A binding site built from helices, with greasy and aromatic side chains scattered among charged and polar ones, poses a double problem. A partner must cover the nonpolar surface closely enough to displace water, yet avoid burying polar groups with nothing to bond to. Here the site belongs to a DinB-like domain-containing protein from Hymenobacter sp. DG25A, and the partner is a 94-residue minibinder. Every structure and binding effect described here is a computer prediction, and none has been measured.

The target sequence: MSYFVSVFLKDKEYQKEYFKKVIEKRLAAYQLLETVVNELQYSTANSADKRLYHVVFHTKEQYDVFHSLLFNAVKSNLWLSHNASSQLSTLNQQIYNATLTSDFSVADERHQAAKANFEIITKMRDRLRHLIRHDMYHMHDVERFFKNGN

The starting binder: MSLKEKLTEKVISLFEMFGFGPDPESTKKAAEDFIDVILKNLYTKKFAEELIEVFDELADLFELAVKGNEEGEKLLKEMKKLLKKLKKEYKKSS

Predicted starting complex, target first:
């Protein structure tokens, strides 16, 4: 017999509290993910050439702030759907790999790595934006289901 | 098995029993992706300490879910014990 079913039938009050906390965690994780997506909205170029890079790579300080933001989102990925969690992990891996081959404390190296990754990071950002919208829509359906006892 | 692998197995077992995703398969895959991130990042002290805090929050949440289920309570107790050992390992490397 499933222990999950047994716990559900045994205590409606625990079930309500548990799912409220789960929904809160999931919403918080998507808010962090949305913030990551928004930080990748803006791009710039240096005077050396016109190739773009995302603004979060412009100064070392901006990158450090973005890295902390990305890590906060990644440590919350347990609350994301598989597709969103997988895409966030892929974005994180893409950026991590760039730091293995470039010294991000040196502006020119950081900017060249960011330019080299501009197109792929932009595509990952756009996919994450789509997944946030899709998952939030379906999360409302799941919340209604558990609130109504269906 | 290593301490990290034992902790991972307990966390996955708790997710399978008390999952909180849209379905059991999605919940398992999200947990697997999270564990993969942890394994890639626990080599740095900063990330290891912050990721261990996530396990503390997860343990608090599971405490609500396991009430009245002997098997779940045993798994959570074992998870907390392994987590305490892991914290000691990373604190000693300061």
């Amino acid at each position: 017999m499933s222990y999950f079913v047994s716990v559900f039938l045994k205590d409606k009050e625990y079930q309500k509290e548990y799912f409220k906390k789960v929904i809160e965690k999931r919403l918080a994780a998507y808010q962090l993910l949305e913030t990551v997506v928004n930080e990748l909205q803006y791009s710039t170029a240096n005077s050396a050439d016109k190739r773009l890079y995302h603004v979060v790579f412009h100064t070392k300080e901006q990158y450090d702030v973005f890295h902390s933001l990305l890590f906060n989102a990644v440590k919350s990925n347990l609350w994301l759907s598989h597709n969103a969690s997988s895409q966030l992990s892929t974005l994180n891996q893409q950026i991590y790999n760039a730091t293995l081959t470039s010294d991000f404390s040196v502006a020119d190296e950081r900017h060249q790595a960011a330019k080299a990754n501009f197109e792929i990071i932009t595509k990952m950002r756009d996919r994450l934006r789509h997944l946030i919208r899709h998952d939030m829509y379906h999360m409302h359906d799941v919340e209604r289901f558990f609130k109504n006892g269906n | 098995m290593s301490l990290k692998e034992k902790l991972t197995e307990k966390v996955i077992s708790l997710f399978e029993m008390f999952g909180f995703g849209p379905d059991p398969e999605s919940t398992k895959k999200a947990a697997e992706d999270f564990i993969d991130v942890i394994l890639k990042n626990l080599y740095t002290k900063k990330f290891a300490e912050e990721l261990i805090e996530v396990f503390d929050e997860l343990a608090d949440l599971f405490e609500l879910a396991v009430k009245g289920n002997e098997e779940g309570e045993k798994l959570l107790k074992e998870m907390k014990k392994l987590l305490k050992k892991l914290k000691k390992e990373y604190k000693k490397s300061s």

The starting binder cannot be placed on the target with any certainty. Each step applies one or more swaps to the best design so far and compares the result with it.

Step 1 makes three swaps: F18→V in helix 1, F20→Y in the following loop and L51→F in helix 3. With no reliable starting complex, the old residues have no contacts to assign. The variant is predicted to associate far more readily than the starting binder, and all three swaps are kept. Binder V18 rests against target Y18. Binder Y20 forms a backbone hydrogen bond with that same tyrosine and lies against target Y18, F19 and V22, while binder F51 covers target F71, V74 and K75. Covering two separate nonpolar patches may fix the binder's orientation, though no single swap can take the credit.

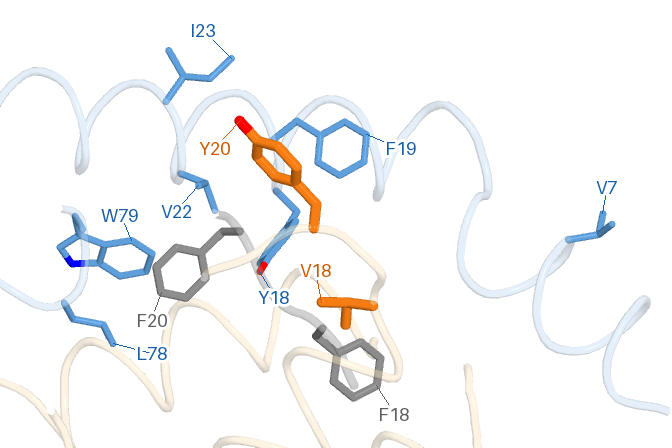
F20→Y and F18→V near target Y18, F19 and V22, with old side chains in gray, new ones in orange and target residues in blue. Here and below, any dashes link polar atoms that lie close in one sampled model; some don't hold up in repeat predictions, and the text doesn't count them.

Step 2 tries L64→I in helix 3, where the leucine touches target K21. When it is introduced, predicted binding declines steeply, and the swap is dropped. The isoleucine reaches target E17 and Y18 as well as K21, but the binder sits differently. A longer list of neighbors need not mean a better fit, and these contacts do not explain the loss.

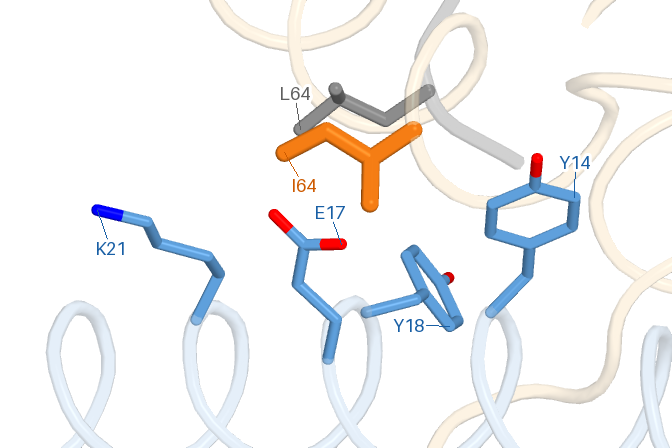
L64→I with target Y14, E17, Y18 and K21.

Step 3 combines F15→Q in helix 1, A30→L in helix 2 and F51→E. Binder F15 lies against target L78 and W79, A30 touches L78, and F51 covers F71, V74 and K75. In the model this binder badly underperforms the best design so far and is discarded. No dependable complex emerges. Putting polar groups in place of two rings on nonpolar surface is a plausible cause, though crowding by the leucine could also contribute.

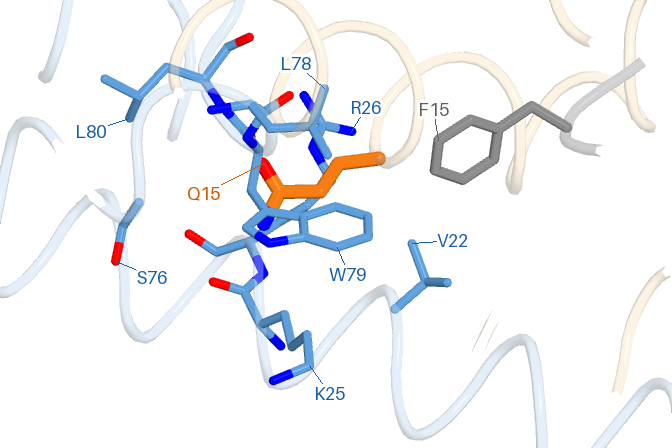
F15→Q laid onto the earlier design's pose, near target L78 and W79.

Step 4 makes F34→Y in helix 2, where the phenylalanine contacts target K75 and N77. The variant is predicted to be a better binder and becomes the best design so far. The binder repositions, and Y34 hydrogen-bonds to the backbone of target K75, N77 and L78 while resting against N77 and L78. The only chemical difference is a hydroxyl, so the gain probably comes from satisfying backbone polar groups that a bare ring cannot serve.

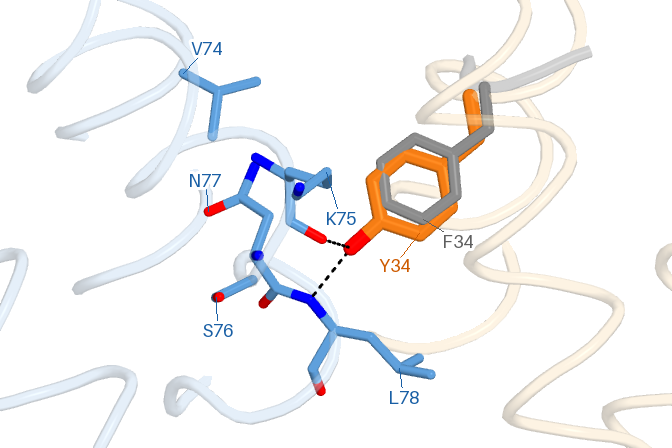
F34→Y beside the target stretch from V74 to L78.

Step 5 pairs L61→K in helix 3 with E71→D in helix 4. Binder L61 nestles among target Y18, K21, V22, K25 and W79, whereas E71 has no lasting contact with the target. The pair is predicted to disfavor complex formation strongly and is rejected. The binder can no longer be placed reliably. Lysine is the likelier culprit, since it would bring positive charge into a largely nonpolar hollow already flanked by lysines.

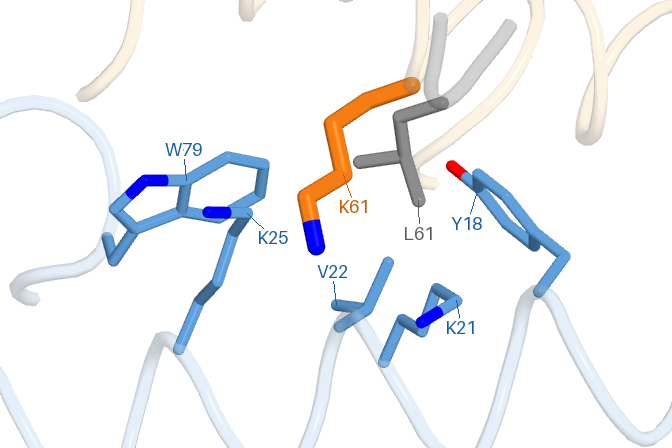
L61→K among target Y18, K21, V22, K25 and W79.

Step 6 tests Y43→A, in the loop before helix 3, with F51→L. Binder Y43 hydrogen-bonds to target N92 and leans on Y96, and F51 now touches F71 and K75. The computed effect is unfavorable, so neither swap stays. Alanine loses hold of the target and leucine retains only K75. Elsewhere, binder L42 loses a backbone hydrogen bond to target Y96, and smaller contacts rearrange around K75, N77 and L78. Removing the tyrosine's ring and hydroxyl could well explain the decline, but the swaps are not separated.

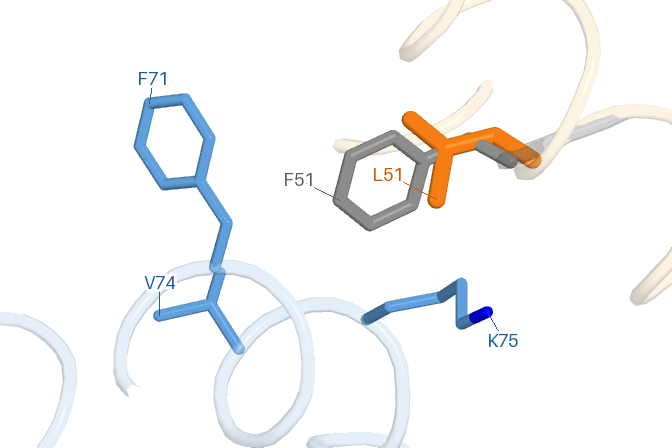
F51→L with target F71, V74 and K75.

Step 7 introduces F15→W and L61→W. Both old residues touch target W79, with binder F15 also meeting L78 and L61 occupying its hollow by Y18. The variant is expected to associate far less readily and is set aside. It finds no convincing position. Tryptophan is hydrophobic but bulky, and these neighboring spots may lack room for one or both of the larger rings.

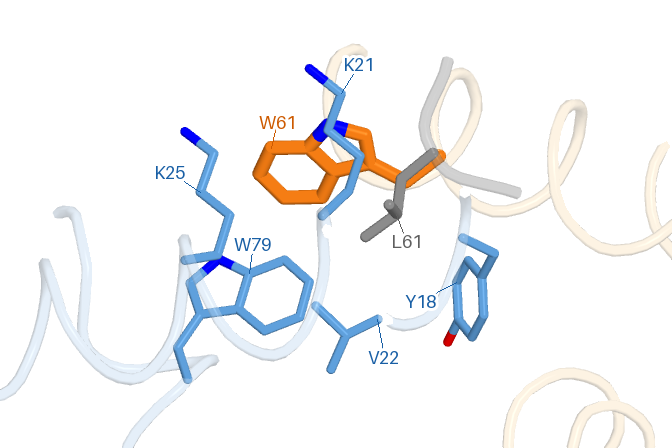
L61→W among target Y18, K21, V22, K25 and W79.

Step 8 makes A65→L in helix 3, where the alanine's methyl group meets target Y18. With this swap, predicted binding falls sharply, and alanine stays. No trustworthy complex forms. The helix probably passes so close to the tyrosine that a larger side chain props the surfaces apart. A small residue at an interface does not always mark a cavity waiting to be filled.

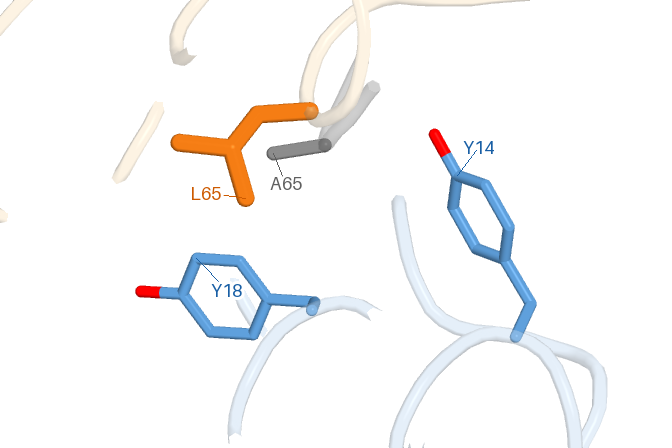
A65→L near target Y14 and Y18.

Step 9 couples F47→V in helix 3 with E71→D. Binder F47 spans target H67 and F71, while binder E71 has no regular partner on the target. This binder is predicted to fall well short of the best design so far and is not kept. Valine reaches only target F71, and the aspartate remains uninvolved. Binder P22 also loses target L78, and L42 its bond to Y96. The ring's lost reach is the natural suspect, although E71→D is never tested alone.

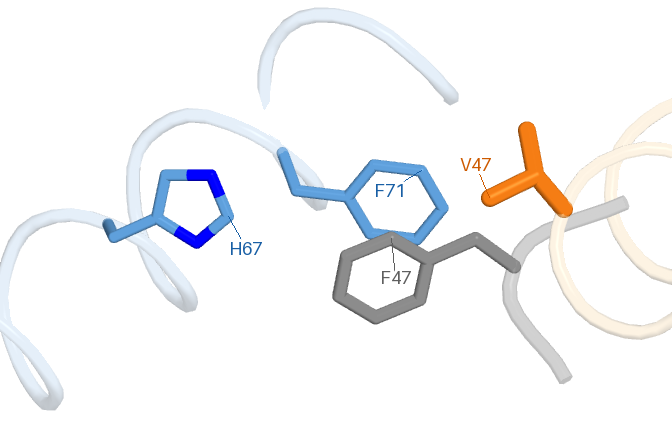
F47→V with target H67 and F71.

Step 10 brings in M17→L in helix 1 and L64→W. Binder M17 makes no consistent contact, and L64 now lies against target E17 and K21. The variant is modelled as a much worse binder and is dropped. Binder L17 grazes target V5, and W64 spreads over target Y14, E17, Y18 and K21. The binder moves, breaking the bonds from its Y34 to the backbone of target N77 and L78, and from its L42 to Y96. Extra bulk at one end of the interface may be disturbing the fit at the other.

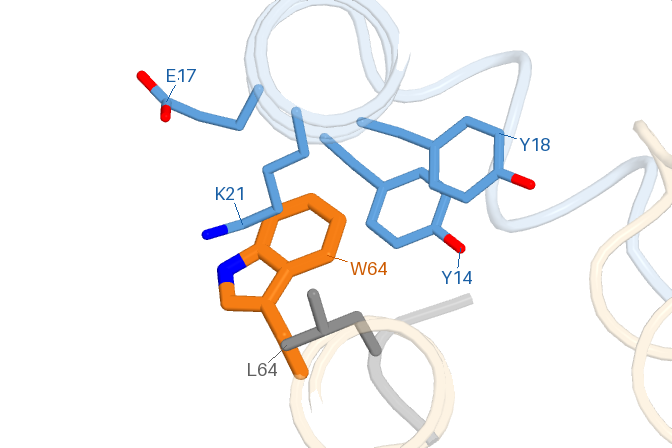
L64→W with target Y14, E17, Y18 and K21.

Step 11 tries Y34→N, replacing the binder tyrosine that bonds to the backbone of target K75, N77 and L78. The swap likely disfavors complex formation, according to the model, so tyrosine remains. Asparagine only brushes target N77. It can form hydrogen bonds but seems too short to deliver them here. Together with the phenylalanine comparison, this suggests that the position needs both reach and a polar tip.

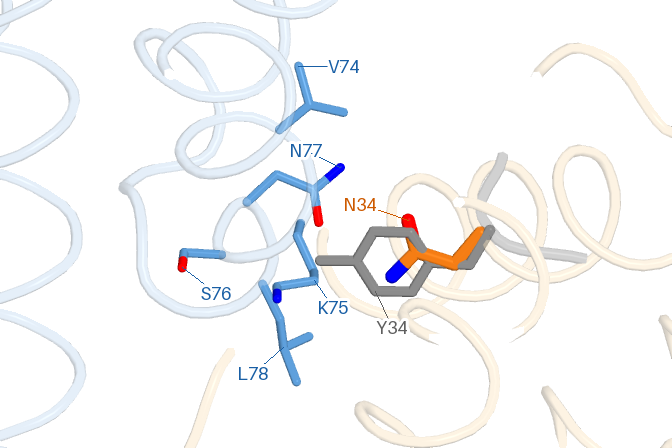
Y34→N beside the target stretch from V74 to L78.

Step 12 joins A30→I with L64→I. Binder A30 touches target L78, and L64 touches E17 and K21. The predicted effect is favorable, and both swaps are carried forward. Binder I30 covers target N77 and L78, and I64 adds Y18. Binder S26 gains a hydrogen bond to target H82 and Y34 gains one to the V74 backbone, while L42 loses its bond to Y96. Fuller coverage around L78 is a plausible benefit. L64→I fared badly alone in step 2, but that design also lacked Y34, so its contribution here is unknown.

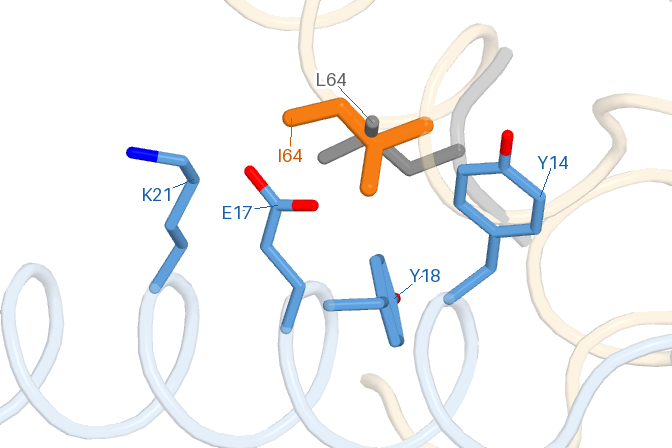
L64→I with target Y14, E17, Y18 and K21.

Step 13 makes V18→M, where the binder's valine rests against target Y18. The variant is predicted to associate much less readily, and valine is retained. The model cannot settle on a bound arrangement. Methionine is also nonpolar, so its length or flexibility is the likelier problem. A preference for a compact residue would also fit the poorly placed starting binder, which has phenylalanine here.

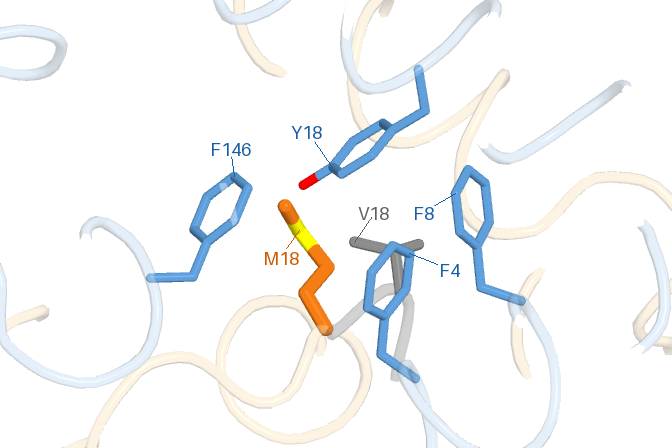
V18→M near target F4, F8, Y18 and F146.

Step 14 combines F47→Y with L61→H. Binder F47 contacts target H67 and F71, and L61 now sits among Y18, K21, K25 and W79. When both are introduced, computed binding declines severely, and they are rejected. No credible complex remains. Either swap could bury a polar group without a partner. Lysine, tryptophan and histidine at position 61 have all accompanied large losses, hinting at a need for moderate aliphatic bulk, but each came with a second swap.

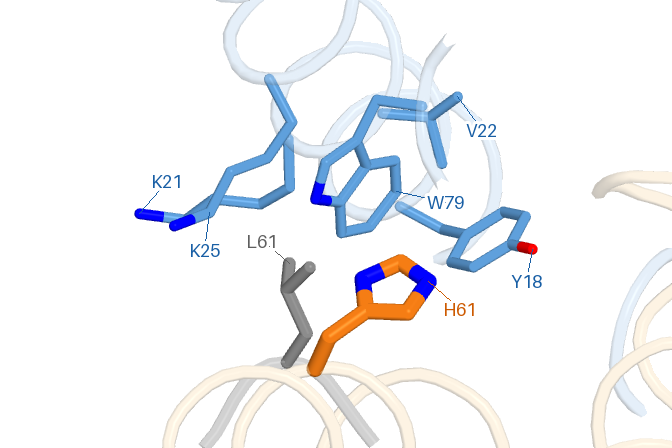
L61→H among target Y18, K21, V22, K25 and W79.

Step 15 pairs the loop swap L42→K with F51→L. Binder L42 no longer has a persistent contact, and F51 touches target F71 and K75. This binder is predicted to outbind the best design so far and replaces it. As the binder resettles, K42 lies against target Y96 and L51 keeps both F71 and K75. Binder Y34 gains contact with target V74, while Y20 loses I23. Lysine may suit the loop because its carbon chain can lie on a ring while its charge stays in water. Credit cannot be divided, but position 51 evidently need not be aromatic.

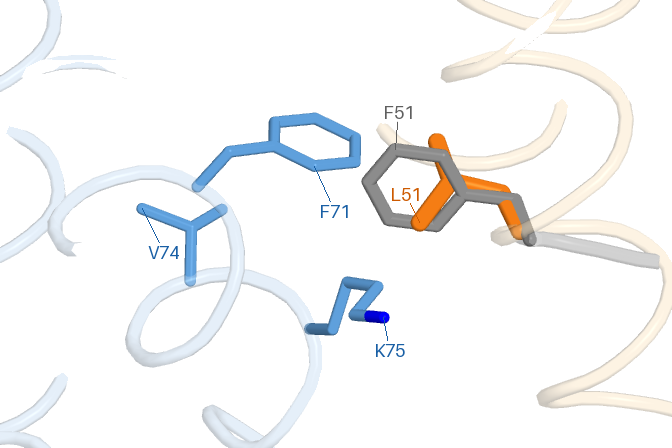
F51→L with target F71, V74 and K75.

Step 16 tries Y20→Q. The binder's tyrosine makes a backbone hydrogen bond to target Y18 and touches Y18 and F19. The variant is expected to be about as good a binder as the best design so far, which stays unchanged. Glutamine preserves the same bond and neighbors. A backbone interaction can survive a change of side chain, which probably explains the tolerance.

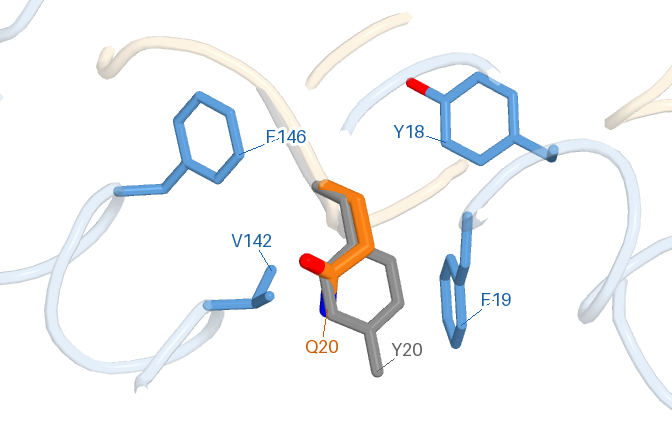
Y20→Q near target Y18, F19, V142 and F146.

Step 17 makes K42→R, where the binder's lysine lies on target Y96. The swap is predicted to leave complex formation roughly unaffected, and lysine stays. Arginine only skims Y96, which suggests that close contact with the ring matters little when either long, positive side chain is present.

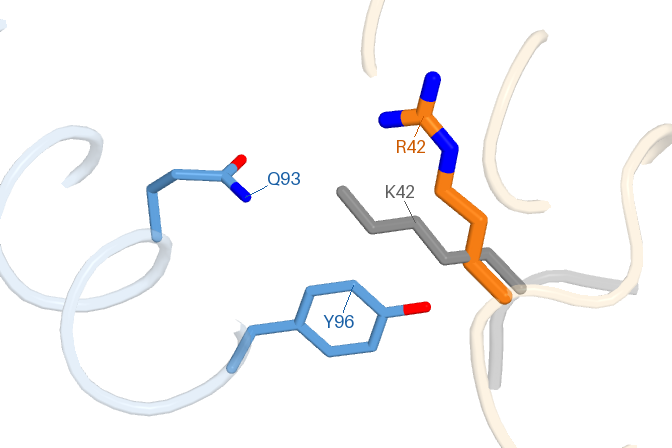
K42→R with target Q93 and Y96.

Step 18 tests the loop swap D23→W with I30→F. Binder D23 just brushes target F146, and I30 covers N77 and L78. The modelled effect is strongly unfavorable, and both are dropped. Binder W23 reaches target H82 and G149, while F30 retains only L78. Binder F15 picks up target L78 and Y43 picks up F71, but F47 loses H67, and Y34 loses both V74 and its bond to the N77 backbone. The added bulk may displace more useful interactions than it creates.

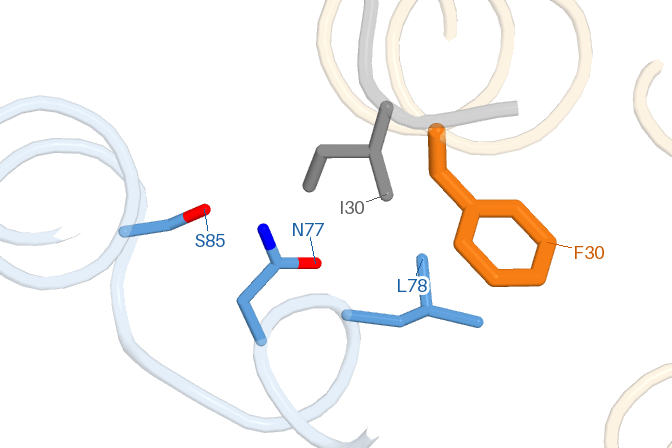
I30→F with target N77, L78 and S85.

The best design overall comes from step 15. It carries F18→V, F20→Y, A30→I, F34→Y, L42→K and L64→I, with position 51 back at its original leucine. It is predicted to bind far better than the starting binder, through a confidently modelled interface.

Its sequence: MSLKEKLTEKVISLFEMVGYGPDPESTKKIAEDYIDVILKNKYTKKFAEELIEVFDELADLFEIAVKGNEEGEKLLKEMKKLLKKLKKEYKKSS

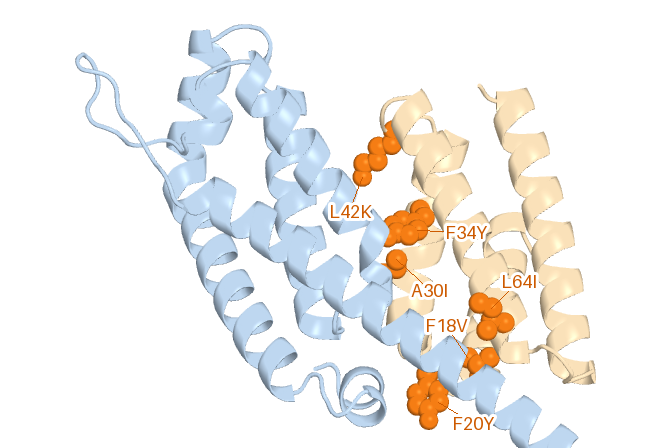
The final complex, with the target in pale blue, the binder in pale orange and side chains that differ from the start as orange spheres.

For this target, the predictions favor closely fitted nonpolar side chains supported by well-placed hydrogen bonds. Around target Y18, they favor compact residues: valine at binder position 18 and alanine at 65, each of which fares badly when enlarged alone. Binder L61 and I64 complete that patch, while F15, L58 and L61 meet target W79 and I30 covers N77 and L78. The clearest polar preference is tyrosine at binder position 34, long enough to bond to the backbone of target V74, K75 and N77.

Further along, the favored design sets F47 against target H67 and F71, L51 against F71 and K75, and Y43 against Y96 with a hydrogen bond to N92. Binder E50 forms a salt bridge with target K75, and S26 bonds to H82. Support for these choices comes from combined swaps or contacts alone, so it is less direct. Binder position 20 accepts tyrosine or glutamine, and 42 accepts lysine or arginine.

The predictions argue against shortening the side chain at 34 and, more tentatively, at 43 and 47. They also caution against polar or charged groups on the nonpolar patches, and against large rings where a smaller side chain already fits.